Side-chain changes in a minibinder against a bacterial thioesterase domain-containing protein

The starting design is a 73-residue minibinder with three helices and a short strand, modelled with that strand lying along an edge strand of its target, a bacterial thioesterase domain-containing protein.

Target sequence: MQEEHFKKLENMYHAAPFQELIKSKLKISEGEAELEMEIDPILYHAAHAIHGFVYFKMMDDVAIFAANSMEKEFFLLTSSFNLYFLRPVQSGKIRGVGKVVSRTKSQYIAEAVIYNDEDKEIGRGSGAFAISRKPFAELPGYRLD

Starting design: SLEEFERELLEKLLKKFGKRGVPEETVRFLFRAGFFAFFDENGNPQEVTLNSEQISILYQMMDVWYEEVKARN

The two are predicted to dock like this:
Amino acid sequence: MQEEHFKKLENMYHAAPFQELIKSKLKISEGEAELEMEIDPILYHAAHAIHGFVYFKMMDDVAIFAANSMEKEFFLLTSSFNLYFLRPVQSGKIRGVGKVVSRTKSQYIAEAVIYNDEDKEIGRGSGAFAISRKPFAELPGYRLD
Amino acid sequence: SLEEFERELLEKLLKKFGKRGVPEETVRFLFRAGFFAFFDENGNPQEVTLNSEQISILYQMMDVWYEEVKARN
Repeated sequence: MQEEHFKKLENMYHAAPFQELIKSKLKISEGEAELEMEIDPILYHAAHAIHGFVYFKMMDDVAIFAANSMEKEFFLLTSSFNLYFLRPVQSGKIRGVGKVVSRTKSQYIAEAVIYNDEDKEIGRGSGAFAISRKPFAELPGYRLD
Repeated sequence: SLEEFERELLEKLLKKFGKRGVPEETVRFLFRAGFFAFFDENGNPQEVTLNSEQISILYQMMDVWYEEVKARN
């Protein structure tokens, strides 16, 4: 069932070990995903703004999970990603939105935008996500609990 | 300090990926993109494009960073 698939994806994301370090909340709908995260000083680089990988990770996560919402059997892999770092951010919340824009037989194309507390874009990008041959059933945490 | 932590982390990454044959300039590029939001010299947005190998390396760098943070807490 479609809603069961979304819940399993969300549970898998929330069970990942990285959540122990940086709490974030993922919500999936068909072809879309949203992510919210509180900024923690542990994410700062020496210039006291968040690391670039936080931008990339959030954008990659919302884009791939937007695509995963439409792919019911097989794990997706990021094959390429293009992004802009638009604005530094130091505190508050970060919100990300991912949306599928295209699908072929072998891949999905999805976009992502991340925002600060003032709803200003801090990053945006797009990725290509290849459909692998690895079933979701082989992934830990892809389950209802 | 965060500056000292970042220098030590970069040194570890250069050694780790150098043993695998990754060019030093690639490691330094991904470290800058992964640890500093990449803006041009005037502070304007700069486009970054990553292929699958670079994405894999970047996620491995994040894993090393995570282990270093855990070890210091």

Binder V48 and L50 form backbone hydrogen bonds with target L83 and F81. The binder's third helix covers a hydrophobic surface that includes target L21, F53 and F56, while the loop after its second helix lies over target F85 to P88. Its first helix reaches target H45 and A46.

All structures here are computer predictions, and each effect is calculated from the modelled interface rather than measured. Each design is made from the template, meaning the best design so far.

The first design combines L50A in the strand with M62I in the third helix, where the original side chains touch target F56 and F53, respectively. Predicted affinity decreases, and neither change is kept. I62 reaches target F18 as well as F53, while A50 keeps its backbone bond but loses target F56. That lost hydrophobic contact is a plausible cause, though the pair does not separate the two effects.

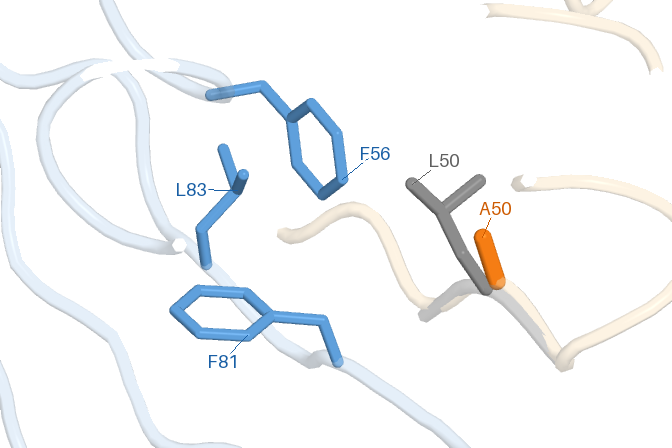
L50A, with the old side chain in gray, the new one in orange, and target F56, F81 and L83 in blue. These views use one predicted model apiece and draw its polar contacts as dashes; some don't hold up in repeat predictions, and the text doesn't count them.

Next come F38P, at a loop position resting on target F85, and E47Q, at a strand position that hydrogen-bonds to target N82 and touches Y84. The modelled interaction gets stronger, and both changes enter the template. The new residues keep the same partners, while binder L2 gains target H48 and binder A37 loses target F85. Proline may stiffen the loop, or removing a charge may suit the strand, but the contacts do not say which.

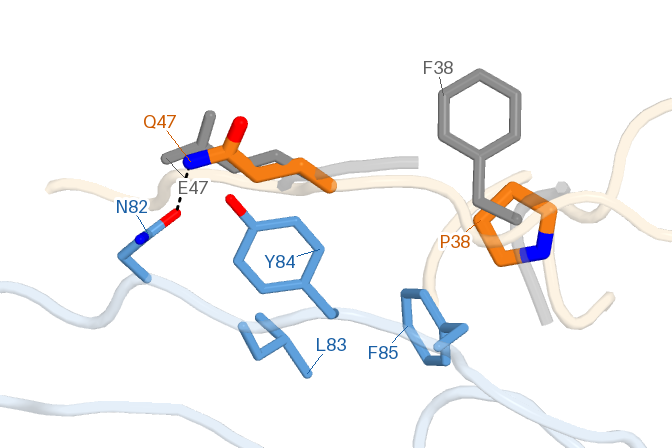
E47Q and F38P beside target N82, L83, Y84 and F85.

L50S alone replaces the strand leucine that lies against target F56. Predicted affinity decreases sharply, so leucine stays. Serine preserves the backbone bond to target F81 but, like alanine, falls short of F56. Strand pairing alone therefore seems insufficient here: the position probably needs a nonpolar side chain long enough to cover the aromatic ring.

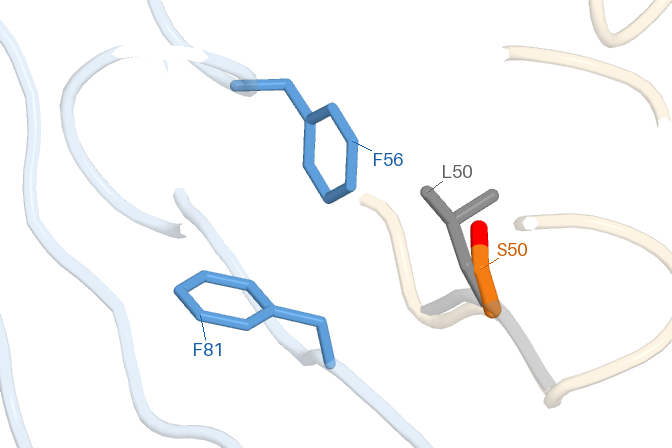
L50S with target F56 and F81.

In the binder's loop, F36E replaces a phenylalanine that only grazes target H45, H51 and G52. This change is expected to help and is carried forward. Glutamate also makes little contact, but binder A37, F39 and V69 now meet target H45, Y55 and L21, respectively. A polar group may suit this loosely engaged position better than a large hydrophobic ring, or the benefit may come from those small shifts elsewhere.

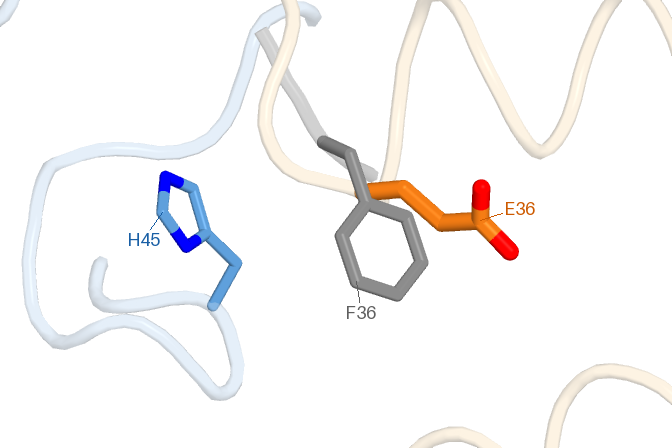
F36E near target H45.

Its neighbor, an alanine touching target H45, is changed in A37D. Predicted affinity increases, and aspartate joins the template. It keeps the H45 contact and adds target A47. The longer side chain probably fits this target loop more closely. Its charge might also suit the nearby histidine, although no salt bridge is modelled.

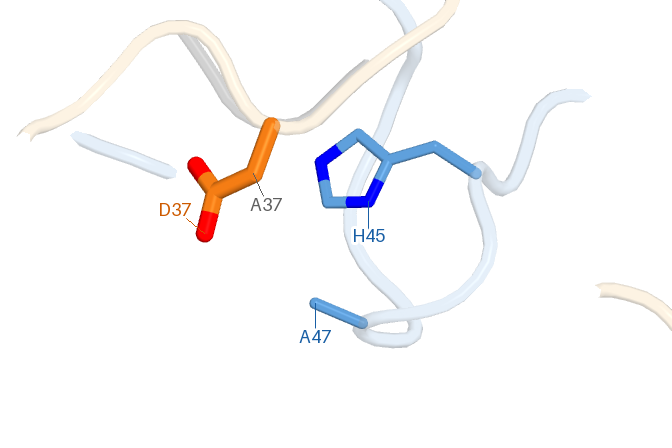
A37D with target H45 and A47.

I55V and Y66L both fall in the third helix. The isoleucine contacts target F56, T78 and S80, and the tyrosine lies against target F18 and L21 while hydrogen-bonding to the backbone of P17. The modelled interaction is about as strong as before, so the template stands. V55 loses target S80 and L66 retains only target L21, but binder K70 gains a salt bridge to target E20, which may offset the losses.

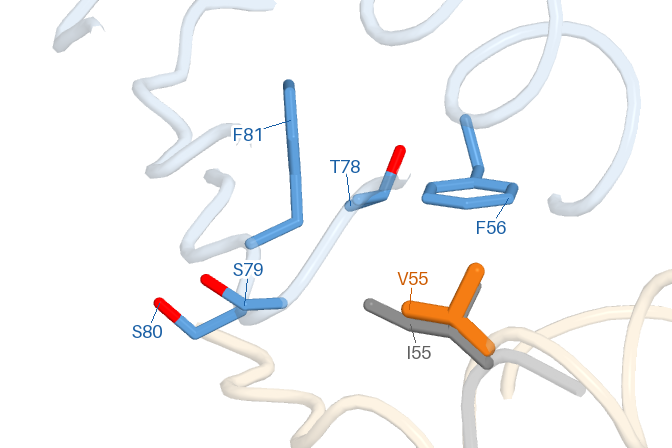
I55V among target F56, T78, S79, S80 and F81.

Near the start of the first helix, L2Q changes a leucine touching target A46 and H48. Predicted affinity holds steady, and the change is left out. Glutamine hydrogen-bonds to the backbone of target Y44 and contacts H45 and A46. This looks like an even trade, perhaps because a polar group must give up bonds to water to make one with the target.

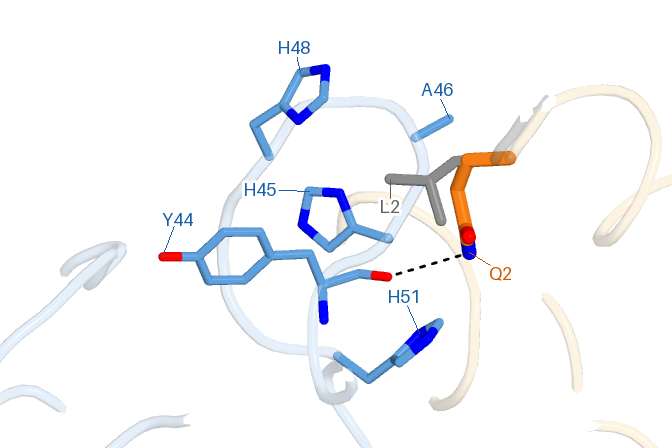
L2Q beside target Y44, H45, A46, H48 and H51.

E3A shortens the adjacent glutamate, which only brushes target A46. It is expected neither to help nor to hurt, and the template keeps E3. Alanine is just as marginal a contact, suggesting that this side chain contributes little to the interface.

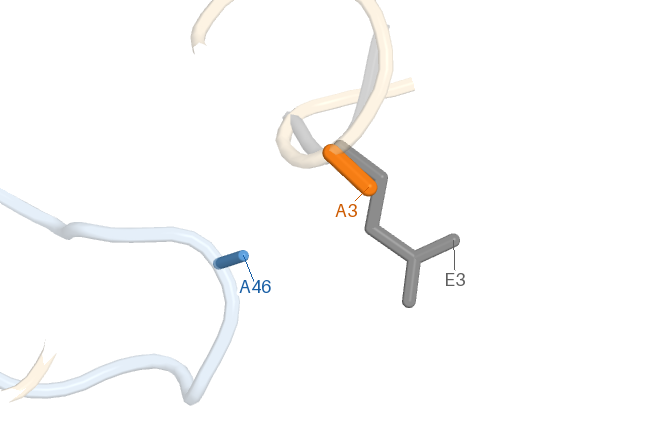
E3A near target A46.

Back on the strand, Q47F replaces the glutamine that hydrogen-bonds to target N82 and leans on Y84. Predicted affinity is essentially unchanged, so glutamine remains. The ring lies across target N82, L83 and Y84, but the hydrogen bonds to N82 from binder positions 47 and 49 disappear. Broader packing seems to balance the lost polar contacts.

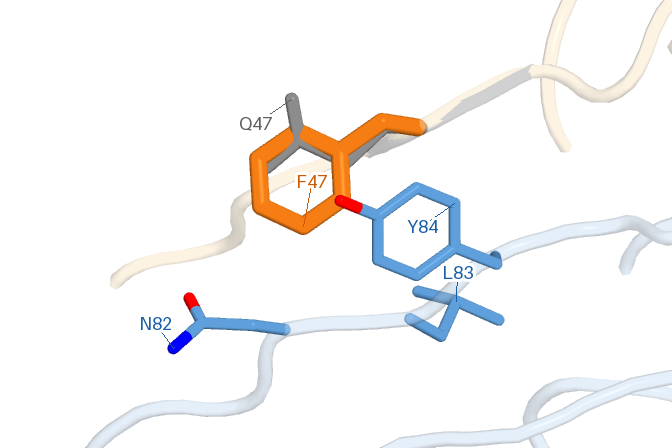
Q47F with target N82, L83 and Y84.

Another design pairs E6R with M62P. In the first helix, E6 touches target H45 and A46 and bonds to the A46 backbone; in the third, M62 rests on target F53 and F56. The modelled interaction gets much weaker, and both changes are dropped. R6 finds no stable partner, and P62 touches target F18 and F53 but not F56. Despite some new contacts elsewhere, binder W65 loses target F53 and binder Y66 loses its bond to target P17. Proline, which cannot donate a backbone hydrogen bond, probably distorts the helix, but the loss of the E6 contacts could matter too.

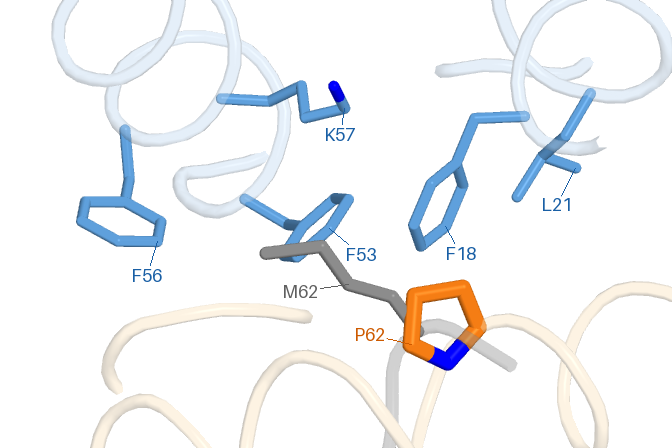
M62P among target F18, L21, F53, F56 and K57.

F39Y adds a hydroxyl to the loop phenylalanine that spans target F85, L86, R87 and P88. The change is expected to hurt and is not kept. Tyrosine retains those contacts and adds hydrogen bonds to target Y55 and the R87 backbone, so the contacts do not explain the result. Burying the hydroxyl may cost more than its bonds return.

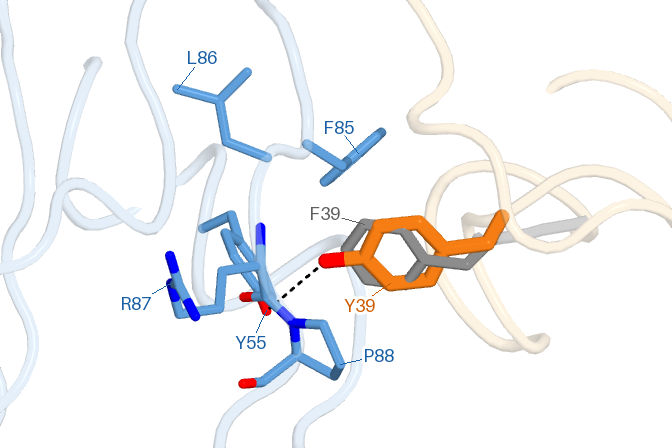
F39Y with target Y55 and F85 to P88.

In the second helix, A33I enlarges an alanine at the fringe of target G52, F53 and F85. The modelled interaction stays about level, and alanine is retained. Isoleucine only skims the same residues, although binder Q46 gains contact with target F85. The added bulk apparently finds no pocket to fill.

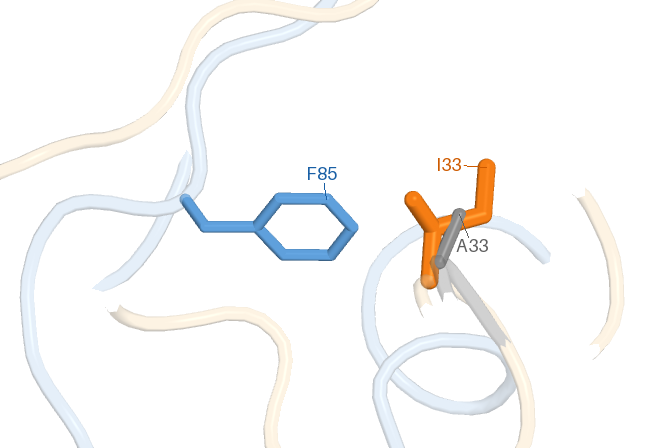
A33I near target F85.

T49K is then combined with I55V. The strand threonine hydrogen-bonds to target N82, and the isoleucine meets target F56, T78 and S80. There is no appreciable shift in predicted affinity, and neither change is adopted. K49 touches target N82 without the hydrogen bond, binder Q47 switches its bond from target N82 to Y84, and V55 again loses target S80. The strand's polar contacts appear able to rearrange at little cost.

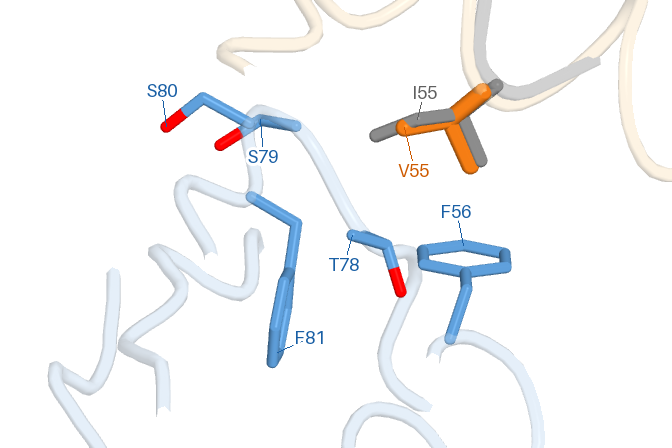
I55V beside target F56 and T78 to F81.

At the binder's C-terminus, N73K replaces an asparagine in glancing contact with target I42. Predicted affinity stays much the same, as the template does without taking the change. Lysine brushes target L21 instead, probably too lightly to matter.

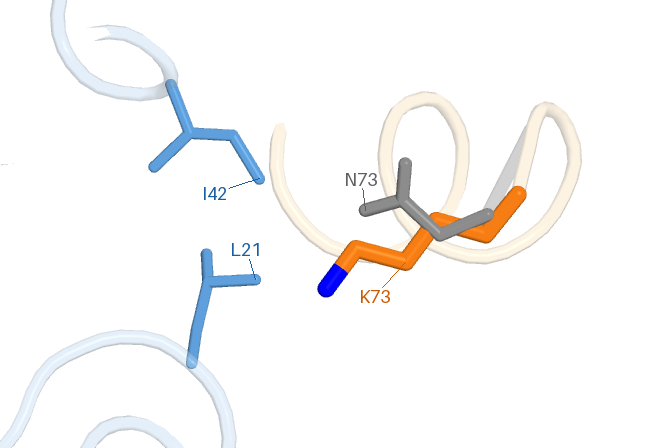
N73K near target L21 and I42.

A33E and N73H together alter the alanine bordering target G52, F53 and F85 and the terminal asparagine near target I42. Predicted affinity decreases greatly, and the pair is set aside. H73 settles against target I42, while E33 has no lasting contact. Next to it, binder G34 loses its backbone bonds to target G52 and F53, and binder F35 shifts from target H51 toward G52, F56 and F85. A charge beside this hydrophobic surface may displace the end of the second helix, though neither change is tested alone.

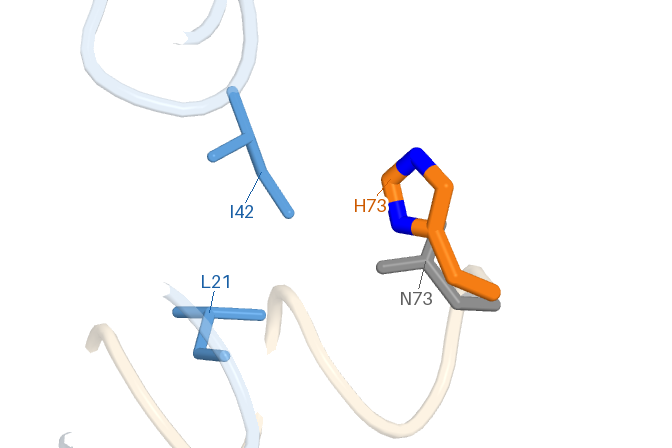
N73H with target L21 and I42.

Y66F removes the hydroxyl from the third-helix tyrosine that bonds to the backbone of target P17 and touches F18 and L21. The modelled strength is about the same, so tyrosine stays. Phenylalanine contacts target P17, F18 and L21, and the salt bridge between binder K70 and target E20 appears again. As in the design containing Y66L, the hydrogen bond seems dispensable or readily compensated.

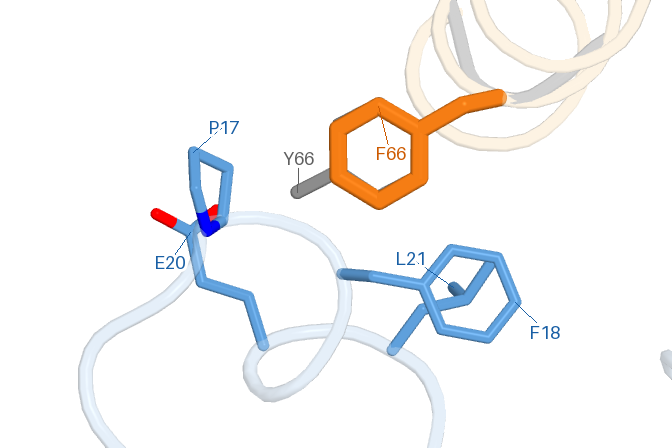
Y66F among target P17, F18, E20 and L21.

The best design overall carries F36E, A37D, F38P and E47Q, and its predicted affinity is far higher than that of the starting design.

Final design: SLEEFERELLEKLLKKFGKRGVPEETVRFLFRAGFEDPFDENGNPQQVTLNSEQISILYQMMDVWYEEVKARN

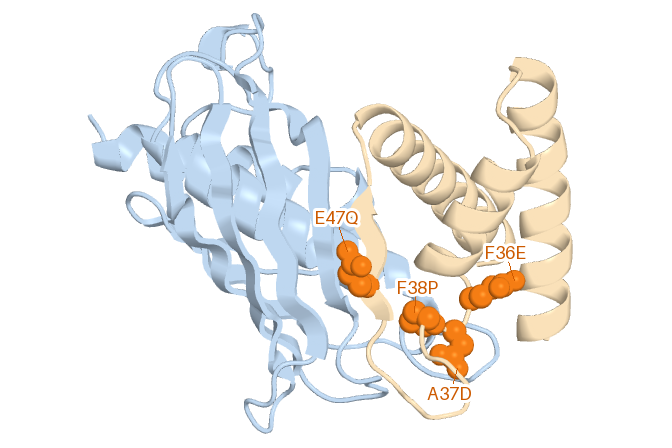
The whole final complex, with the target in pale blue, the binder in pale orange and the side chains that differ from the start as orange spheres.

For this target, the predictions favor a binder that combines backbone pairing with hydrophobic cover. Binder Q46, V48, L50 and S52 pair with target F85, L83, F81 and S79, and binder G34 bonds to target G52 and F53. The clearest side-chain preferences are leucine at binder position 50, covering target F56, and phenylalanine rather than tyrosine at 39, against target F85 to P88. An intact third helix supplies further large hydrophobic side chains, including L58, Y59, M62 and W65, while positions 55 and 66 appear to accept smaller nonpolar ones.

Near target H45, the predictions favor acidic residues at binder positions 36 and 37, in a design that already has proline at 38 and glutamine at 47. Binder positions 2, 3 and 73 tolerate the single changes tried. The models argue against a small or polar residue at 50 and a hydroxyl at 39. Less certainly, because the changes come in pairs, they also argue against proline within the third helix, arginine at 6 and a negative charge at 33.